Scientist: The target is the packaged DNA stabilization protein from Enterobacteriaceae, possibly just one domain of it: QYRAESQPDGIIGIGTWRLFIVCFGSSTIEYFSLTGATTVGAALYVAQPSLMVQKGIAGSYCKTPFADSYAFISNPATGAPSVYIIGSGQVSPIASGSIEKILRSYTADELADGVMESLRFDAHELLIIHLPRHVLVYDASSSANGPQWC

The starting design is a 94-residue minibinder: SRERLLRRRKEALKRIAASPEYSDEQLLILFALVLKFLGSDRPDEREQRDLRAVYAAIKSQPAKARRFFSRLAEMPDSATAEERFAVFREVFGQ

Predicted structure:
């Protein structure tokens, strides 16, 4: 049984991906799917432990749909902050060393104030990260020199 | 979150546009921000053509681009994409 009607402590963002509800917490990211059919109407969604990620997000807006899944900034309270793309319970780091150095220059409170967004234009899929003193852009182009940070 | 995004976009425009010159990386950032002000989530072919023209104008005319960025950053939060595009046309003489 899980608390579908309230946000428990540690959940700071919610999203959807395919048929899952994705709960972005301070230390984990968890996926919930429909049970299909239930004889108990109170449990329409069940956690998928095999998809759980042992990384949280840095703030409520430090995530955005990207690359057919989500991109996020990891919570500095649980390890050095970086940028990841998540898919099917696995994370792929996308930050370069210079990007990680920039992220480390912020306090946890400053990173929590970050805002991520994404867009597609022409052949570009762009991830935009707004931080108090930087704006970072990741171009996940599949046709040029591969992914780059700007 | 929509209000926070708009505020961050305006802050980014002001910060980057204050540079005396734009690197290729800064131009991509500025263009991405402009797309968020002018574009739709799913632009059709006509809109994509218009947005490519905006990119070309920004890249080739930095003094006008700087004025355009300032105008965008100072517009009220209630401004529509069409109102913002009208400012582009005014600044670039189109």
């Amino acid at each position: 049984q899980y608390r579908a009607e309230s946000q428990p402590d540690g959940i700071i963002g919610i999203g959807t991906w395919r048929l899952f509800i994705v709960c972005f917490g301070s230390s984990t990211i968890e996926y919930f799917s429909l049970t299909g059919a239930t004889t108990v109407g109170a449990a329409l969604y069940v956690a998928q432990p095999s998809l759980m990620v042992q990384k949280g997000i840095a703030g409520s807006y430090c995530k955005t749909p990207f690359a057919d899944s989500y991109a996020f900034i990891s919570n500095p309270a649980t390890g050095a902050p970086s940028v990841y793309i998540i898919g099917s319970g696995q994370v792929s780091p996308i930050a370069s060393g210079s990007i990680e150095k920039i992220l480390r220059s912020y306090t946890a409170d400053e990173l929590a104030d970050g805002v991520m967004e994404s867009l597609r234009f022409d052949a570009h899929e762009l991830l935009i990260i707004h931080l108090p003193r930087h704006v970072l852009v990741y171009d996940a182009s599949s046709s040029a020199n591969g992914p780059q940070w700007c | 979150s929509r209000e926070r995004l708009l505020r961050r976009r305006k802050e980014a425009l002001k910060r980057i546009a204050a540079s005396p010159e734009y690197s290729d990386e800064q131009l991509l950032i500025l263009f991405a921000l402009v797309l968020k002000f002018l574009g739709s989530d799913r632009p059709d072919e006509r809109e994509q053509r218009d947005l490519r023209a905006v990119y070309a104008a920004i890249k080739s005319q930095p003094a006008k681009a700087r004025r355009f960025f300032s105008r965008l950053a100072e517009m009220p939060d209630s401004a529509t994409a069409e109102e913002r595009f009208a400012v582009f046309r005014e600044v670039f003489g189109q």

How does it sit?

Colleague: Every structure and binding outcome here is computed, not measured. The binder's first helix faces the target's Asp113 and Glu117 with arginines. Its second lies across a hydrophobic strand surface that includes Leu119, Leu126, Ile128 and Val137, and its third reaches the target's Phe121 and Asp122.

Scientist: The first step edits the binder with E25M and Q48Y. In helix 2, Glu25 rests against the target's Cys150, while Gln48 in helix 3 grazes its Phe121. What happens?

Colleague: The prediction is essentially level, so the start remains the current lead. Met25 keeps the same partner, and Tyr48 packs against Phe121 and hydrogen-bonds to the target's Asp122 backbone. A lost contact between the binder's Ala32 and the target's Ile128 may offset that.

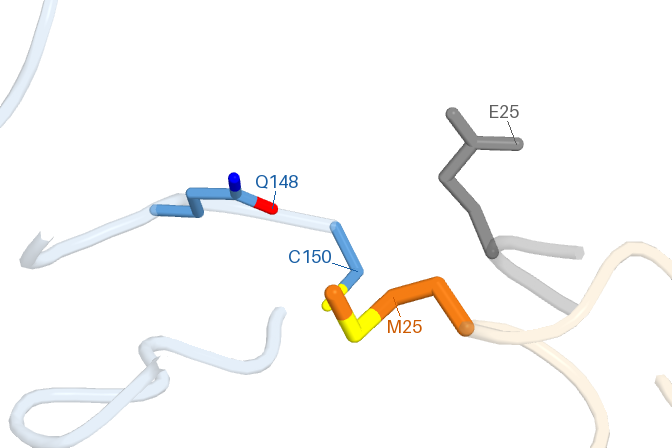
E25M near the target's Gln148 and Cys150, with the old side chain gray, the new one orange and target residues blue. In every panel, a dashed line is a polar contact in that particular model; the text follows the consensus of the predictions, so the two can differ.

Scientist: What about R15Y with K36H? Arg15 brushes the target's Pro132, Arg133 and Val135. Lys36 touches Leu119, forms a salt bridge with Glu117 and hydrogen-bonds to the Ser118 backbone.

Colleague: That is expected to hurt, and no reliable bound arrangement emerges. Histidine is shorter and mostly neutral, so it probably cannot replace lysine, though either edit could be responsible.

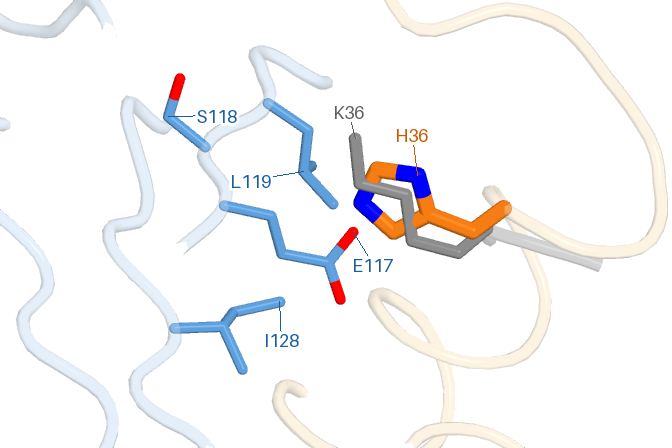
K36H beside the target's Glu117, Ser118, Leu119 and Ile128.

Scientist: Then R8D and A12Q, in helix 1? Arg8 binds the side chain and backbone of the target's Asp113 and leans on His130. Ala12 meets Val135.

Colleague: The pair comes out behind in the prediction, without a dependable placement. Aspartate would face another negative charge, and glutamine may crowd a small hydrophobic spot.

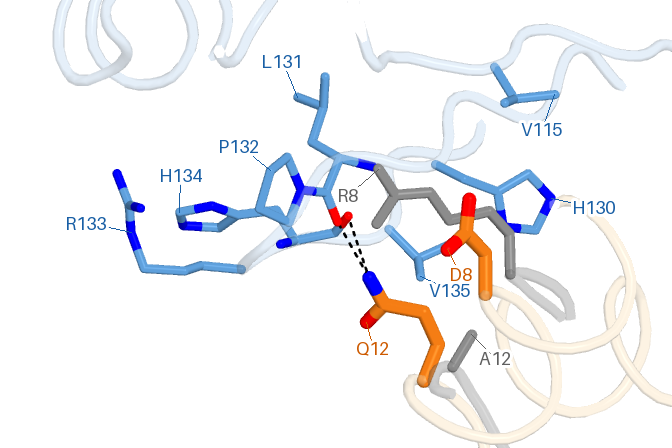
R8D and A12Q with target residues including Val115, His130 and Val135.

Scientist: Suppose we take R15W and I29W. Arg15 has only its glancing contacts, and Ile29 sits against the target's Val135, Val137 and Cys150.

Colleague: Little change is expected, so neither is kept. Trp15 settles against the target's Arg133, His134 and Val135, while Trp29 keeps the valines but loses Cys150. The extra bulk seems tolerated, with no net benefit.

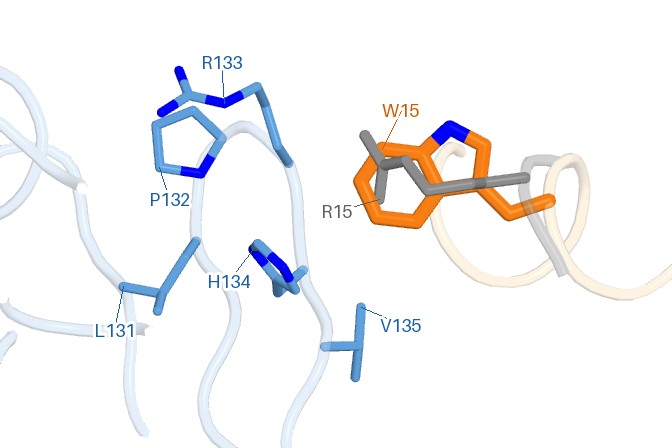
R15W by the target's stretch from Leu131 to Val135.

Scientist: And R4K with Q48N? Arg4 touches the target's Tyr61 and Val115 and pairs with Asp113. Gln48 still skims Phe121.

Colleague: This comes out ahead in the prediction and becomes the current lead. Lys4 retains those contacts and adds packing and a backbone hydrogen bond at Asp113. Asn48 only brushes the target's Phe121 and Asp122. Lysine may fit more snugly, but the credit belongs to the pair.

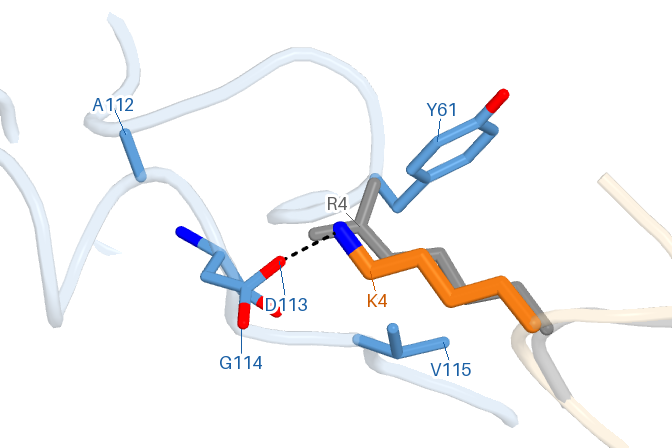
R4K among target residues including Tyr61, Asp113 and Val115.

Scientist: From there, how do A32Q and R52Y fare? Ala32 contacts the target's Ile128. Arg52, in helix 3, lies against Phe121 and forms a salt bridge with Asp122.

Colleague: They are expected to hurt badly. Gln32 shifts to the target's Leu126 and Val137, and Tyr52 has a hydrogen bond in place of the salt bridge. A polar amide on a hydrophobic surface and the lost charge pair are both plausible costs.

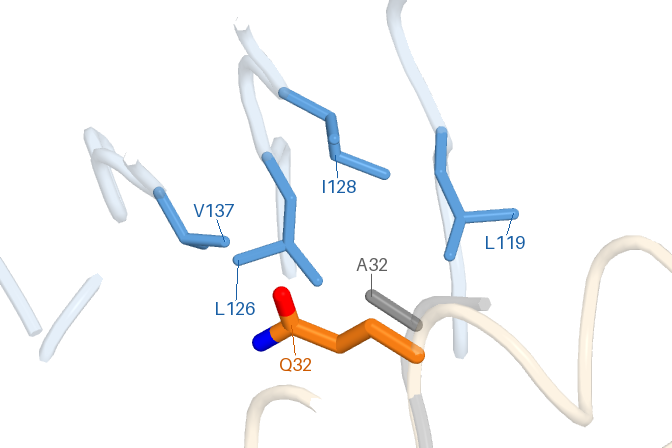
A32Q facing the target's Leu119, Leu126, Ile128 and Val137.

Scientist: Consider R9E with D41E. Arg9 in helix 1 pairs with the target's Glu117, and the loop residue Asp41 makes a backbone-to-backbone hydrogen bond with its Arg120.

Colleague: The prediction puts this far behind, with no trustworthy docking. Repulsion between the new Glu9 and the target's Glu117 is a likely contributor.

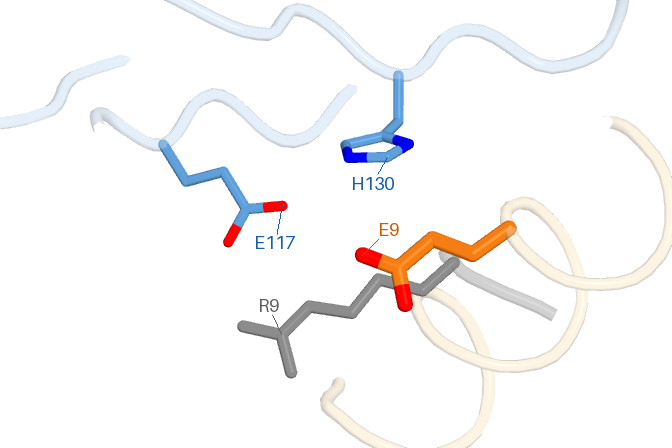
R9E near the target's Glu117 and His130.

Scientist: What of R9F and L51F? Arg9 has that salt bridge, and Leu51 in helix 3 nestles against the target's Phe121.

Colleague: These too are expected to hurt greatly, and the binder's position is uncertain. Phenylalanine cannot pair with a carboxylate, and a ring at 51 may be too bulky.

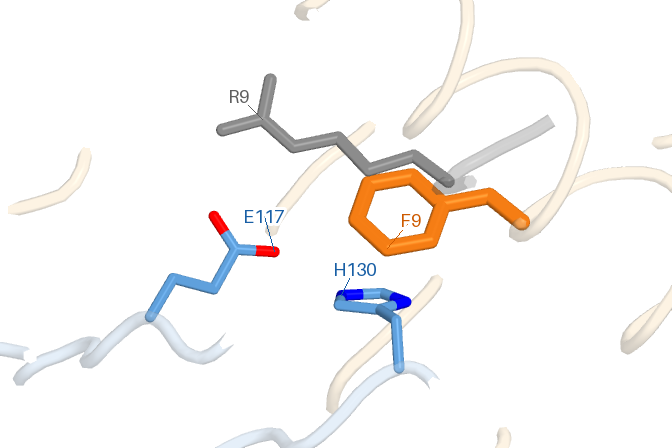
R9F alongside the target's Glu117 and His130.

Scientist: How about K4E and A32R? Lys4 holds the target's Asp113, Tyr61 and Val115, while Ala32 meets Ile128.

Colleague: That design falls far behind in the prediction and lacks a convincing bound structure. Presumably glutamate repels Asp113, arginine fits the hydrophobic surface poorly, or both.

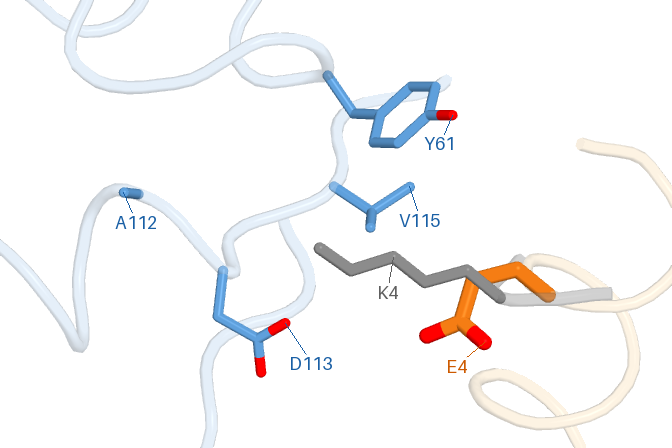
K4E with the target's Tyr61, Ala112, Asp113 and Val115.

Scientist: Next come R9T and F31L. Arg9 reaches the target's Glu117, and Phe31 in helix 2 lies against its Phe121.

Colleague: Expect this to hurt considerably; again no placement is reliable. Threonine is short and uncharged, and leucine gives up ring-to-ring packing. Either could matter.

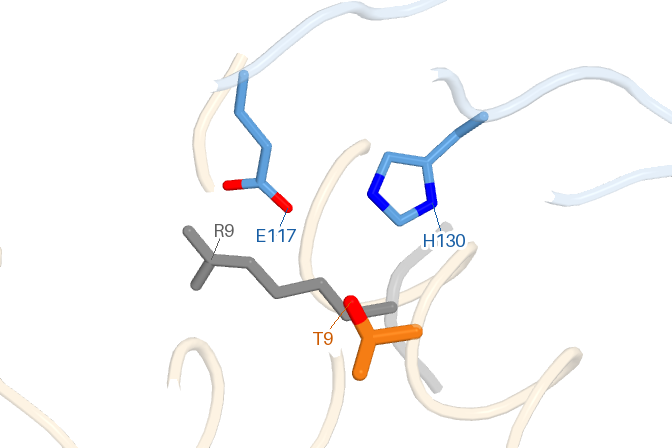
R9T opposite the target's Glu117 and His130.

Scientist: And R9Q with D41L, where the old residues bond to the target's Glu117 and Arg120 backbone, respectively?

Colleague: It comes out behind in the prediction. Gln9 still hydrogen-bonds to Glu117, while Leu41 has no lasting contact. A neutral bond probably replaces the salt bridge only partly, and the released loop may add to the loss.

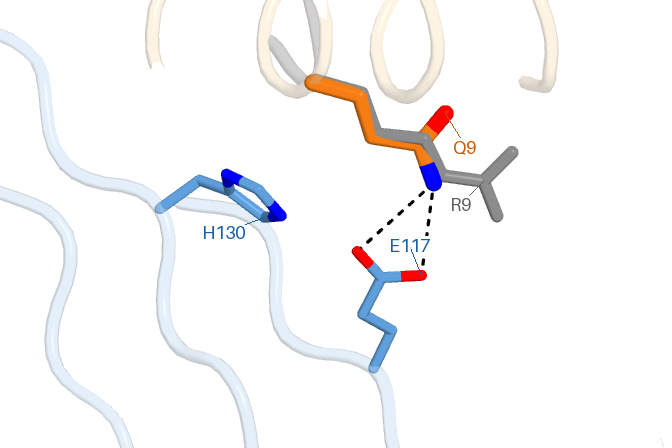
R9Q next to the target's Glu117 and His130.

Scientist: What do K14R and L28F do? Lys14 in helix 1 has no consistent partner, and Leu28 in helix 2 touches the target's Cys150.

Colleague: They are expected to help greatly, and both enter the current lead. Phe28 spans the target's Leu126, Val137 and Cys150, while Arg14 stays clear of the interface. The binder's Ile16 and Pro43 also gain contacts, though Lys4 loses its backbone bond. A ring filling out the hydrophobic patch is the likelier reason, but it is not tested alone.

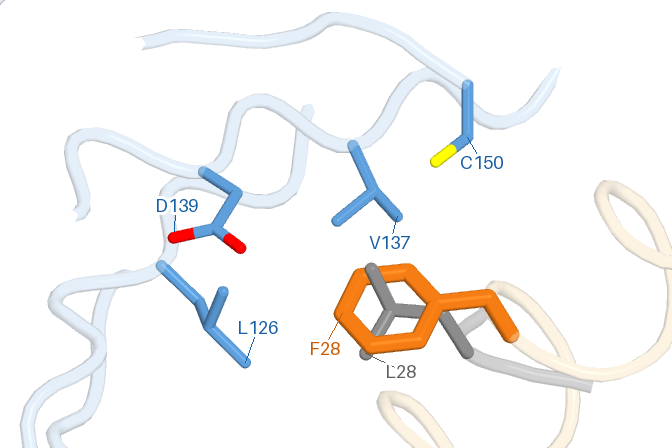
L28F against the target's Leu126, Val137, Asp139 and Cys150.

Scientist: On that background, take I29V and A32V. Ile29 touches the target's Val135, Val137 and Cys150, and Ala32 now meets Ile128 and Val137.

Colleague: The prediction puts this ahead, making it the current lead. Val29 lets go of Val135, Val32 keeps the same partners, and the binder's Lys4 regains its backbone bond to the target's Asp113. Trimming one side chain and enlarging another may seat the helix more evenly. Unlike glutamine or arginine, valine keeps position 32 compact and nonpolar.

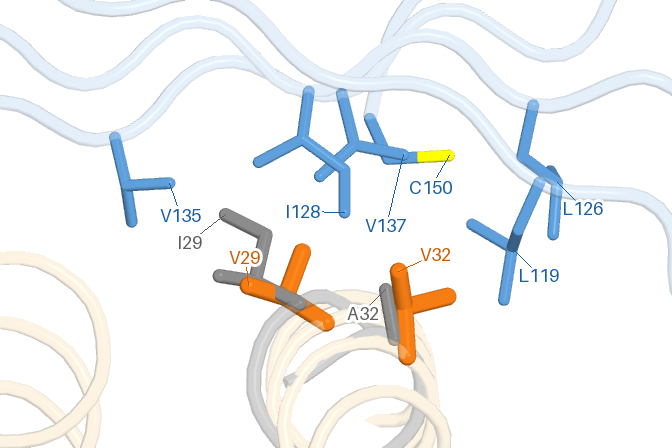
I29V and A32V over target residues including Ile128, Val135, Val137 and Cys150.

Scientist: Then R9K and L51H? Arg9 pairs with the target's Glu117, and Leu51 contacts Phe121.

Colleague: This is expected to hurt substantially. Yet Lys9 keeps the salt bridge and adds the target's His130, and His51 still touches Phe121, so those contacts do not explain it. The binder's Lys4 and Ala12 lose packing, suggesting that helix 1 shifts. Histidine's polarity may also cost something.

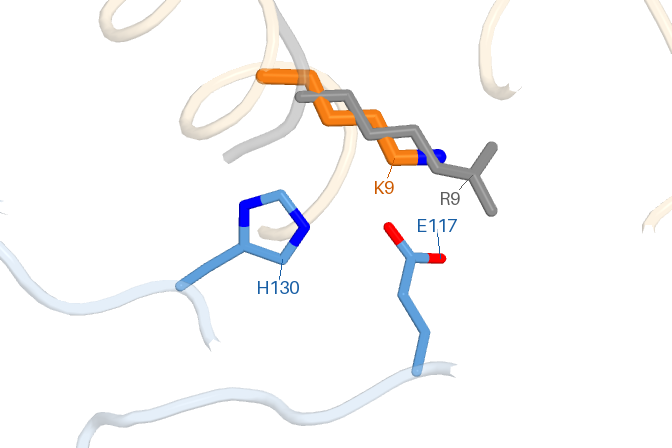
R9K with the target's Glu117 and His130.

Scientist: What about R8I and A12F? Arg8 holds the target's Asp113 and touches His130, and Ala12 sits against Val135.

Colleague: They come out far behind in the prediction. Ile8 packs against the target's Val115 and His130, and Phe12 stays on Val135, but both the binder's position 8 and its Lys4 lose Asp113. Hydrophobic packing apparently cannot make up for those charge pairs.

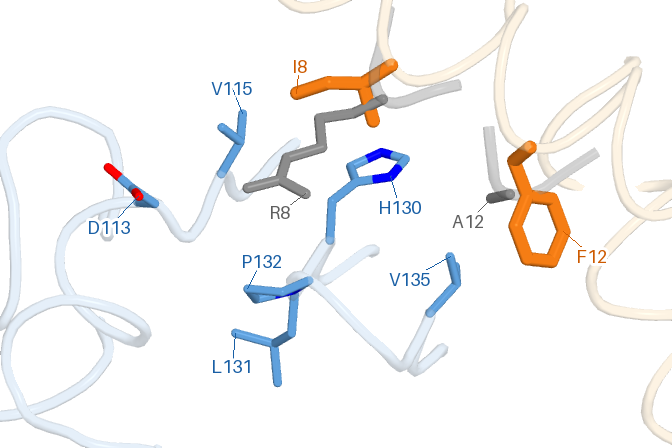
R8I and A12F near target residues including Asp113, Val115, His130 and Val135.

Scientist: Which design is best overall?

Colleague: The one carrying R4K, K14R, L28F, I29V, A32V and Q48N. It comes out far ahead of the start in the prediction, with a confidently modelled interface: SREKLLRRRKEALRRIAASPEYSDEQLFVLFVLVLKFLGSDRPDERENRDLRAVYAAIKSQPAKARRFFSRLAEMPDSATAEERFAVFREVFGQ

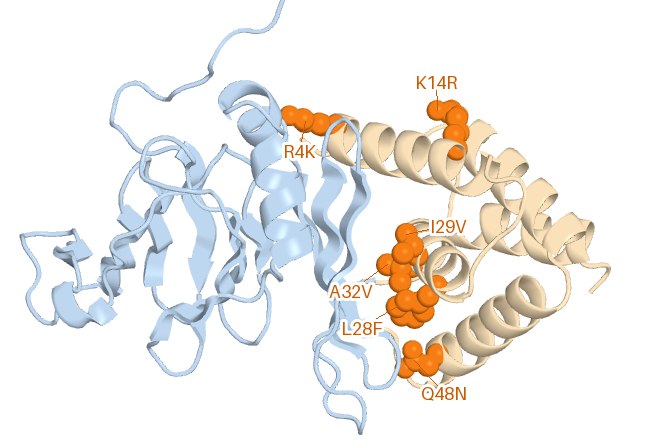
The final complex, with the target pale blue, the binder pale orange and side chains that differ from the start as orange spheres.

Scientist: So what does this target want from a binder?

Colleague: The predictions favor positive charges around a hydrophobic center. The binder's Lys4 and Arg8 pair with the target's Asp113, Arg9 and Lys36 with Glu117, and Arg52 with Asp122. Every design replacing Arg9 falls behind, even with lysine.

In the center, they favor phenylalanine at 28 and compact valines at 29 and 32, covering the target's Leu126, Ile128, Val137 and Cys150. The binder's Phe31, Leu35 and Leu51 surround the target's Phe121, and a small Ala12 meets its Val135.

They argue against acidic residues facing Asp113 or Glu117, trading salt bridges for packing, long polar side chains at 32, and bulk at 12. Since the edits all come in pairs, each preference at a single position remains an inference.